# Designing a minibinder against the antitoxin RelB

The starting design is a largely helical, 84-residue minibinder that lies across a strand and neighbouring helices of its target, the bacterial addiction module antitoxin RelB.

Target sequence: MEVRYSIALHPSVHKEDLPKLDKMWRRKIRDSVRSKLTTAPELFGVPLRQTLGGLRKLRVGDYRVIYQIEKKVVQILIISHRSVVYKDILKRIH

Starting binder sequence: MSREERRELLEAAEAFIFQYHELGFSLEEAMRLAAAVLRRGIRPPPGYPSPEVLRREMARASPRERRRYRRVFRAARRLLRELQ

Folding the sequences together gives this model.
């Protein structure tokens, strides 16, 4: 599929979330973002609960990419392990 | 293309290349991805890291990190020439 969206990383994603990941998971997440979120972010990620409207989740193994779509930009807000992702949403976004 | 348009396109290229590179793409891949979105007329929205923000971060960075920023800025200039 063609690249149709740019990406924007929340400052904490590149300063905190990505450095914590090992090399294998960084690469898997990078490739999933390229193949799925730059092309069809409305198809590959699922909307979060109604109270978190506008937020979407992409699953990459045990990790979750939390993002929202603004026009042609995928705003990546959180990349974290599934076990803590909901807690991270509440801390970073609320 | 006017000087103002060239400057704005350069700034957009810097911003897009930086974001892709920070996600882990090589500079060459980041340039190709940035070119794809620029050719579709996509531009950074308000709040996207501006060149001023990136240069401020570079000024506060370690020598190794500063080289990384400079490589991004150089890649953006190269991309702009290739788009023309």
């Amino acid at each position: 599929m063609e690249v149709r969206y740019s990406i924007a990383l929340h400052p904490s994603v590149h300063k905190e979330d990505l450095p914590k990941l090992d090399k294998m998971w960084r690469r898997k997440i990078r490739d999933s973002v390229r193949s799925k979120l730059t092309t069809a972010p409305e198809l590959f990620g699922v909307p979060l609960r109604q109270t978190l409207g506008g937020l979407r989740k992409l699953r990459v193994g045990d990790y979750r990419v939390i993002y929202q779509i603004e026009k042609k930009v995928v705003q990546i807000l959180i990349i974290s392990h599934r076990s803590v992702v909901y807690k991270d949403i509440l801390k970073r976004i609320h | 293309m006017s000087r103002e348009e060239r400057r704005e396109l350069l700034e957009a290229a810097e911003a897009f290349i930086f974001q892709y590179h920070e996600l882990g793409f090589s500079l060459e891949e980041a340039m190709r991805l940035a070119a794809a979105v620029l050719r579709r007329g996509i531009r950074p929205p308000p709040g996207y890291p501006s060149p001023e923000v990136l240069r401020r971060e570079m000024a506060r960075a370690s020598p190794r990190e500063r080289r990384r920023y400079r490589r991004v800025f150089r890649a953006a200039r190269r991309l702009l020439r290739e788009l023309q």

The binder's first helix runs along target Ser6 to Leu9 and reaches target His14. The following loop rests against target Arg30 and Arg34, the second helix covers the target's N-terminal stretch, and a further loop meets target Ile7, Ala8, Lys72 and Val73.

Every structure and binding outcome here comes from computer prediction, not from measurement. Each variant is built on the baseline, the best design so far, and compared with it. Residues belong to the binder unless marked as the target's.

1. Problem: What does Glu22Ser/Tyr48Phe do? Glu22, in the first helix, lies against target His14, while the loop residue Tyr48 contacts target Ile7 and Ala8 and hydrogen-bonds to the Ile7 backbone. Solution: Predicted binding is stronger, and this variant becomes the baseline. Ser22 hydrogen-bonds to target His14, and Phe48 keeps the ring contacts without the hydroxyl. A short polar group may suit the histidine, though either substitution could supply the gain.

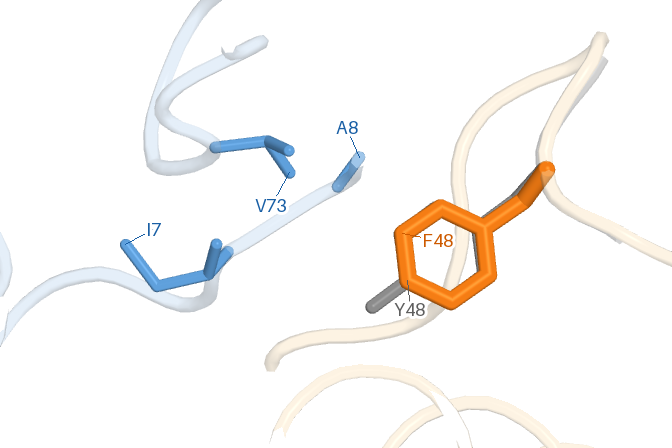
Tyr48Phe beside target Ile7, Ala8 and Val73, with the old side chain gray, the new one orange and target residues blue, as in all close-ups. Each close-up shows one of several predicted models, with close polar atoms joined by dashes; some don't hold up in repeat predictions, and the text doesn't count them.

2. Problem: How does Ile42Asp fare, where a loop isoleucine leans on target Lys72? Solution: The variant is predicted to bind more weakly and is dropped. Asp42 only grazes the lysine, and Arg40 loses its salt bridge to target Glu2. The aspartate seems to give up a nonpolar contact without finding a polar partner.

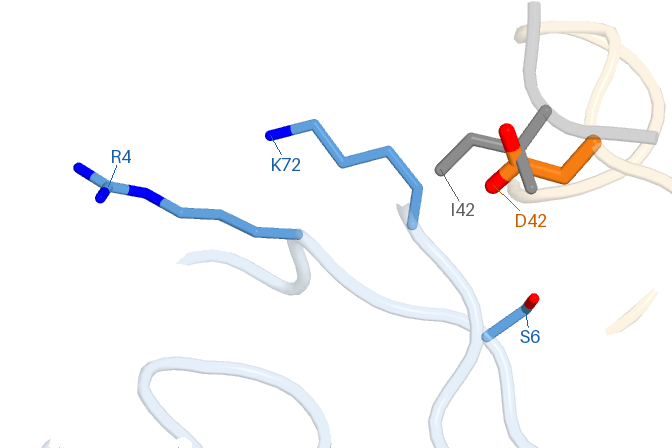
Ile42Asp with target Arg4, Ser6 and Lys72.

3. Problem: What follows from Leu33Tyr/Ala36Ser/Val37Ala in the second helix? Leu33 touches target Val3 and Arg34, Ala36 touches target Val3, and Val37 meets target Ser6. Solution: Predicted binding strengthens, and all three are carried forward. Tyr33 spans target Val3 and Thr38, Ser36 has no lasting contact, and Ala37 just brushes target Ser6. Tyr20 gains a hydrogen bond to the target's Ile7 backbone. Less bulk at 37 may let the binder settle against the strand, but its share is not isolated.

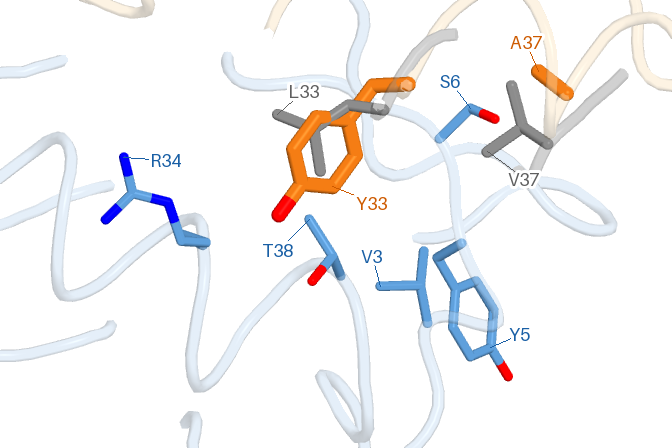
Leu33Tyr and Val37Ala with target Val3, Tyr5, Ser6, Arg34 and Thr38.

4. Problem: What is the effect of Phe18Asn/Phe25Glu? Phe18, in the first helix, rests on target His14, and the loop residue Phe25 lies against target Arg30 and Arg34. Solution: Predicted binding is far weaker, so the baseline stays. No reliable binding arrangement emerges. Glutamate might seem a natural partner for arginines, but their flat ends also stack well on rings, and losing either phenylalanine could be costly.

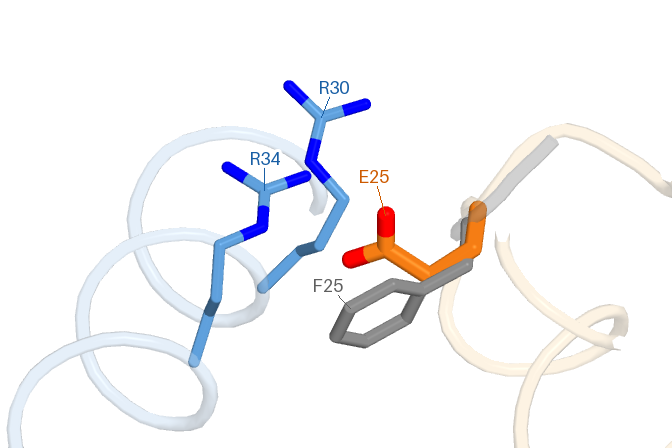
Phe25Glu, overlaid on the baseline pose, with target Arg30 and Arg34.

5. Problem: Where does Phe16Arg/Phe25Tyr/Glu29Asp/Glu57Lys lead? Phe16 in the first helix covers target Ser6, and Phe25 meets target Arg30 and Arg34. Glu29 in the second helix forms a salt bridge with target Arg34, and Glu57 in the third hydrogen-bonds to target His14. Solution: This variant is far inferior by the score and is set aside. Its position on the target is uncertain. Adding positive charge against a target rich in lysine and arginine is one plausible cause.

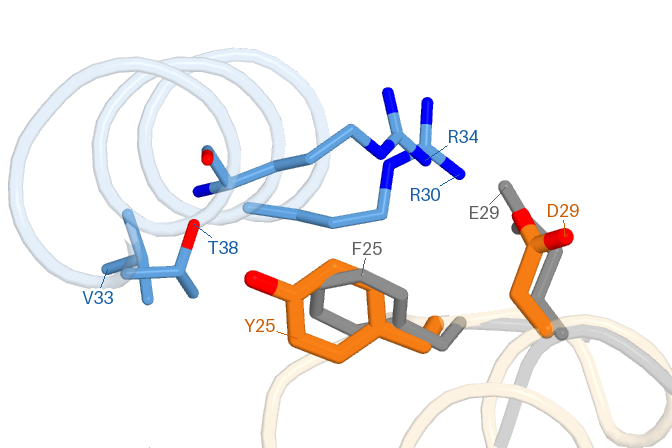
Phe25Tyr and Glu29Asp, overlaid on the baseline pose, with target Arg30, Val33, Arg34 and Thr38.

6. Problem: How does Phe16Leu/Phe18Tyr compare, given that these rings contact target Ser6 and His14 respectively? Solution: It is predicted to bind much more weakly and is not kept. The complex cannot be modelled with confidence. Leucine removes a broad ring while tyrosine only adds a hydroxyl, so position 16 is the likelier cause, though this pair cannot prove it.

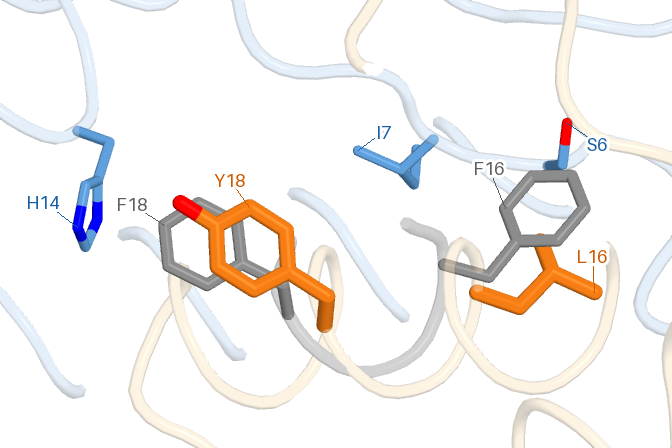
Phe16Leu and Phe18Tyr with target Ser6, Ile7 and His14.

7. Problem: What comes of Gln19Leu/Gly24Arg/Glu29Gln/Phe48Leu? Gln19 in the first helix contacts target Ala8 and Leu9 and hydrogen-bonds to the latter's backbone. The loop backbone at Gly24 bonds to target Arg30, Glu29 pairs with target Arg34, and Phe48 covers target Ala8, Leu9, His10 and Gln75. Solution: Predicted binding is far weaker, and the baseline stands. No dependable pose is found. Leucine cannot make the glutamine's hydrogen bond, and both charge changes look unsuited to the target's arginines, so several losses may add up.

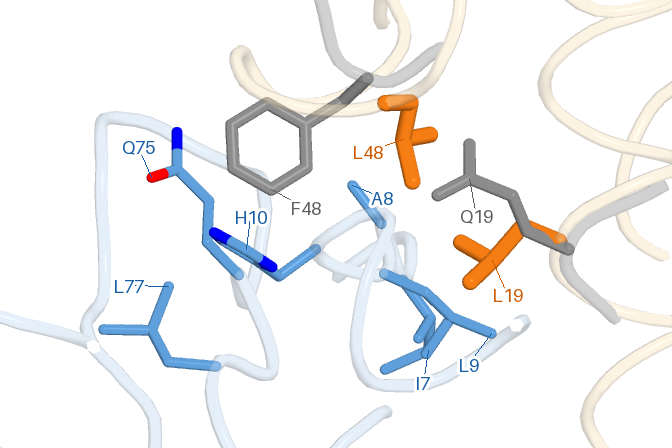
Phe48Leu and Gln19Leu, overlaid on the baseline pose, with target Ile7 to His10, Gln75 and Leu77.

8. Problem: What does Ile42Asp do on the present baseline, where Ile42 still leans on target Lys72? Solution: This time the variant is predicted to bind more tightly, and it becomes the baseline. Asp42 sits against target Ser6 and hydrogen-bonds to it, as does Arg40. The background differs from variant 2 only at 33, 36 and 37, so perhaps the smaller Ala37 opens access to the serine. A substitution's value can depend on its neighbours.

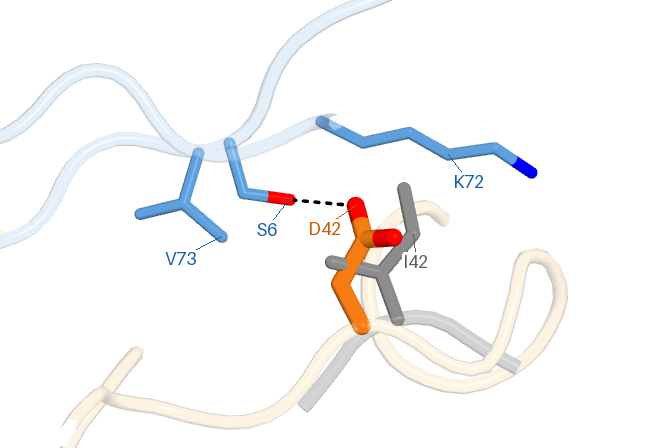
Ile42Asp with target Ser6, Lys72 and Val73.

9. Problem: What happens with Phe25Tyr/Glu29Pro/Ala37Pro/Arg40Lys? Phe25 meets target Arg30 and Arg34, Glu29 pairs with that Arg34, and Ala37 grazes target Ser6. Arg40, in the second helix, lies on target Arg4 and bonds to target Ser6. Solution: The variant is far inferior by the score and is discarded. The binder has no trustworthy placement. Proline lacks the backbone hydrogen that helices rely on, so two may distort the second helix, although the other substitutions could contribute.

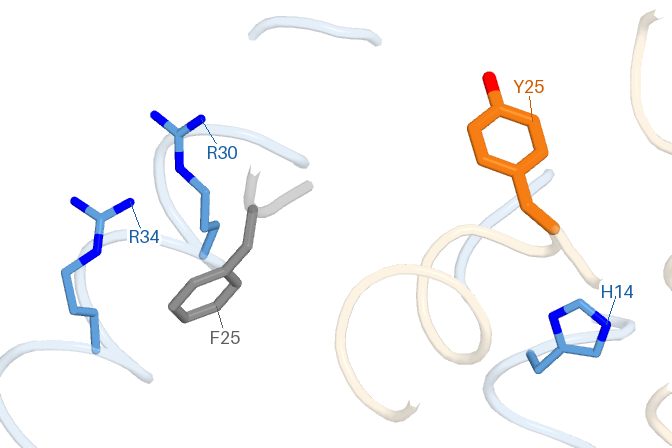
Phe25Tyr, overlaid on the baseline pose, with target His14, Arg30 and Arg34.

10. Problem: How does Phe18Tyr/Tyr33Leu/Ser36Glu/Pro44Val perform? Phe18 rests on target His14 and Tyr33 on target Val3 and Thr38, while Ser36 and the loop residue Pro44 have no lasting target contact. Solution: Predicted binding is stronger, making this the new baseline. Tyr18 keeps target His14, Leu33 keeps target Val3, Glu36 stays clear, and Val44 brushes target Ala8. Hydrogen bonds appear from Gln19 and Ser22 to target His14, and from Arg40 to the target's Arg4 backbone. These may explain the gain, though no single substitution can be credited. Tyr18 is tolerated here, which points further toward Phe16Leu in variant 6.

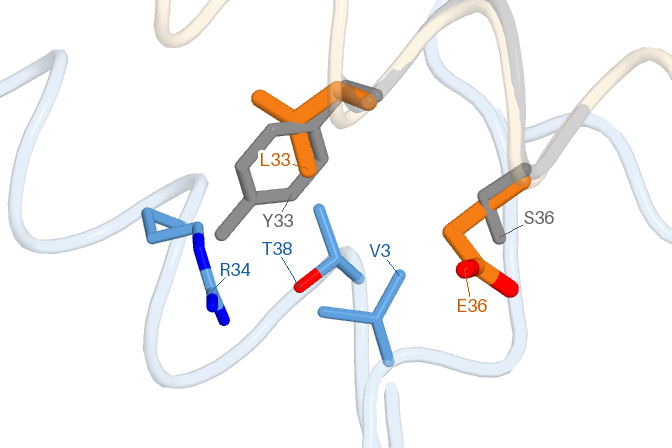
Tyr33Leu and Ser36Glu with target Val3, Arg34 and Thr38.

11. Problem: What does lengthening the acid with Asp42Glu do? Asp42 hydrogen-bonds to target Ser6 and also touches target Val73. Solution: Predicted binding weakens, so aspartate stays. Glu42 lies against target Lys72 instead, and Glu29 loses its salt bridge to target Arg34. The charge is unchanged, which suggests that the extra carbon carries the acid past the serine.

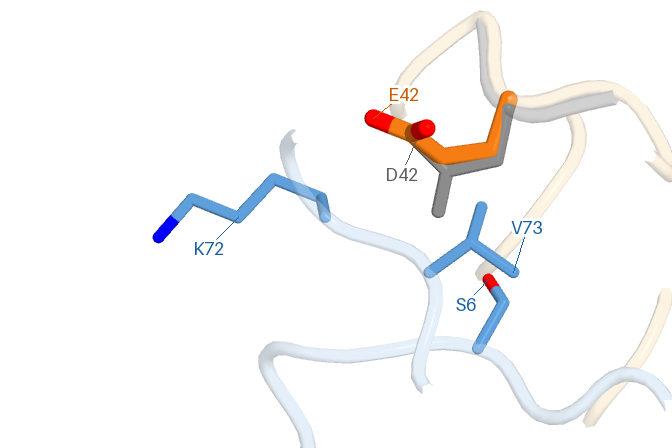
Asp42Glu with target Ser6, Lys72 and Val73.

12. Problem: How does Phe48Arg fare, replacing the ring that covers target Ala8, Leu9, His10 and Gln75? Solution: The variant is predicted to bind far more weakly and is dropped. Arg48 keeps target Leu9 and hydrogen-bonds to target Gln75, but leaves target Ala8 and His10. Gln19 also loses its bond to target His14. A flexible, charged chain probably fills this patch less well than a flat ring.

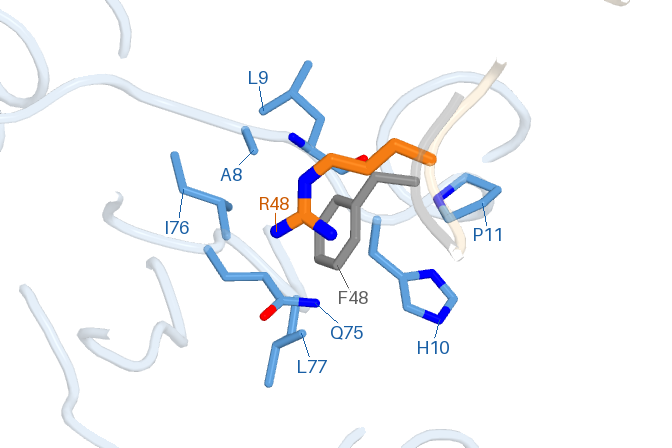
Phe48Arg with target Ala8 to Pro11 and Gln75 to Leu77.

13. Problem: What is the effect of Ser22Val, where the serine hydrogen-bonds to target His14? Solution: Predicted binding is weaker, and serine is retained. Val22 touches the histidine but cannot hydrogen-bond through its side chain. Tyr18 picks up a bond to it while Gln19 loses one, and Arg60 comes near the like-charged target Lys15. A small hydroxyl appears to suit this spot better than a nonpolar branch.

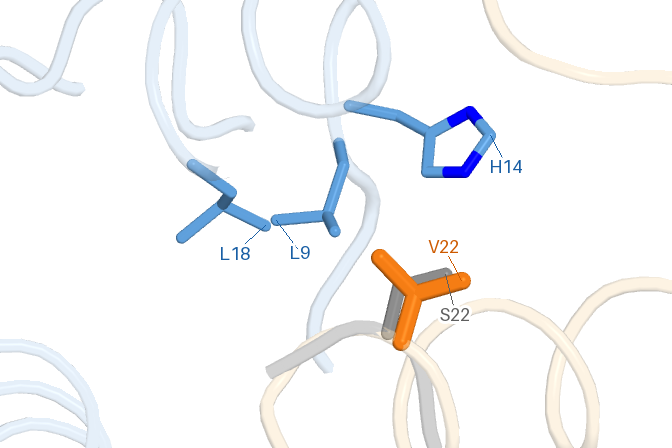
Ser22Val with target Leu9, His14 and Leu18.

14. Problem: What does Asp42Glu/Phe48Lys give? Asp42 meets target Ser6 and Val73, and Phe48 spans target Ala8 to His10 and Gln75. Solution: Predicted binding is much weaker, leaving the baseline in place. The binding arrangement is unreliable. Glu42 is already unfavorable alone, and lysine probably shares arginine's difficulty in replacing the ring.

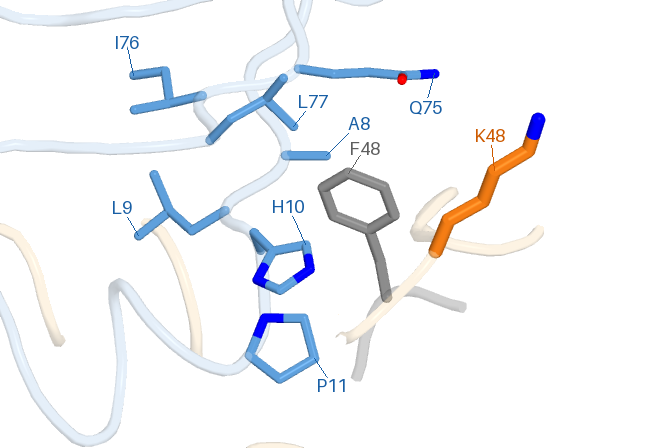
Phe48Lys, overlaid on the baseline pose, with target Ala8 to Pro11 and Gln75 to Leu77.

15. Problem: How does Leu23His/Asp42Asn compare? Leu23, in the first helix, sits against target Leu9, and Asp42 bonds to target Ser6 beside target Val73. Solution: By the score it is far inferior, and it is not kept. No convincing pose results. A polar histidine may fit poorly against leucine, and neutral asparagine may hold the serine less well, but the two effects cannot be separated.

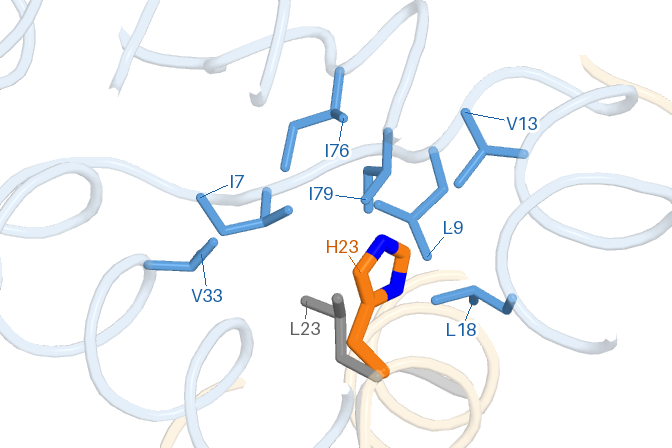
Leu23His, overlaid on the baseline pose, with target Ile7, Leu9, Val13, Leu18, Val33, Ile76 and Ile79.

16. Problem: What follows from Tyr18Arg/Tyr20Asn/Ser22Tyr/Glu57Asp? Tyr18 and Ser22 both engage target His14, Tyr20 lies on target Ile7 and bonds to its backbone, and Glu57 forms a salt bridge with target Lys15. Solution: The variant is predicted to bind much more weakly and is set aside. Its placement is uncertain. Shortening residues 20 and 57 may put their partners out of reach, while tyrosine at 22 could crowd the histidine.

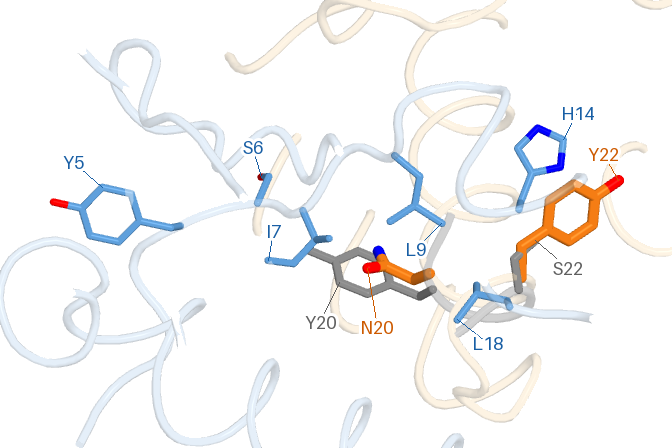
Ser22Tyr and Tyr20Asn with target Tyr5, Ser6, Ile7, Leu9, His14 and Leu18.

17. Problem: What does Ala37His do, where the alanine only grazes target Ser6? Solution: Predicted binding is far weaker, so alanine remains. His37 presses against target Val3 and Ser6, but Tyr20 loses its bond to the target's Ile7 backbone, Glu29 its salt bridge, and Leu33 its contact with target Val3. The ring seems to act as a wedge, displacing more useful contacts than it adds.

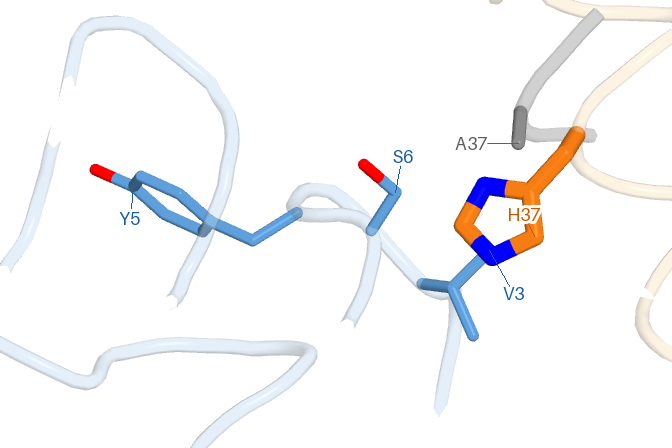
Ala37His with target Val3, Tyr5 and Ser6.

18. Problem: How does Tyr18His fare, exchanging the ring that rests on target His14? Solution: The variant is predicted to bind more weakly, and tyrosine stays. His18 keeps the contact and adds a hydrogen bond, while Glu29 loses its salt bridge to target Arg34. The local contacts do not explain the decline, though that distant loss may contribute.

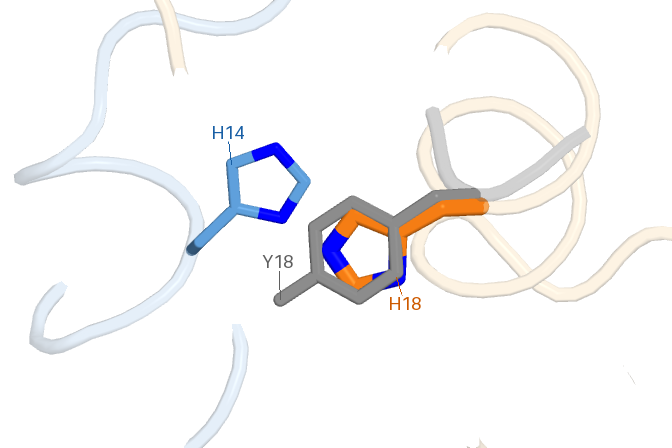
Tyr18His with target His14.

The best design is variant 10, which carries Phe18Tyr/Glu22Ser/Ala36Glu/Val37Ala/Ile42Asp/Pro44Val/Tyr48Phe relative to the start. Its predicted binding is far stronger than the starting design's, and its interface is modelled with confidence.

Final binder sequence: MSREERRELLEAAEAFIYQYHSLGFSLEEAMRLAAEALRRGDRVPPGFPSPEVLRREMARASPRERRRYRRVFRAARRLLRELQ

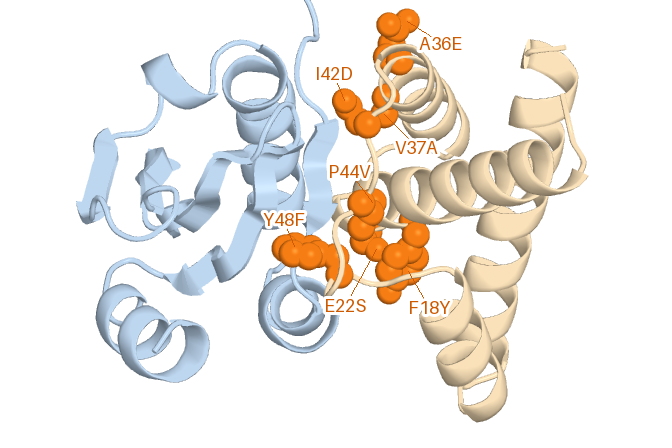
The final complex, with the target pale blue, the binder pale orange and side chains that differ from the start as orange spheres.

Along the target's Ser6 to Leu9 strand, the predictions favor nonpolar cover combined with well-placed hydrogen bonds. Phe16, Leu23 and Phe48 supply the cover, while Gln19 and Tyr20 bond to the target's backbone. A small residue at 37, a short acid at 42 and Arg40 together suit target Ser6, with Leu33 nearby on target Val3. At target His14, the favored arrangement is a ring such as Tyr18 with hydrogen bonds from Gln19 and a small Ser22.

The target's basic residues are met by Phe25 and the Gly24 backbone at Arg30, Phe25 and Glu29 at Arg34, and Glu57 at Lys15. These binder positions, like 16, 19, 20, 23 and 40, change only in combinations, so their individual importance is less certain. Single substitutions give the clearest warnings: the predictions disfavor a bulky ring at 37, arginine at 48, a longer acid at 42, valine at 22 and histidine at 18. More tentatively, they argue against added positive charge and against prolines in the second helix.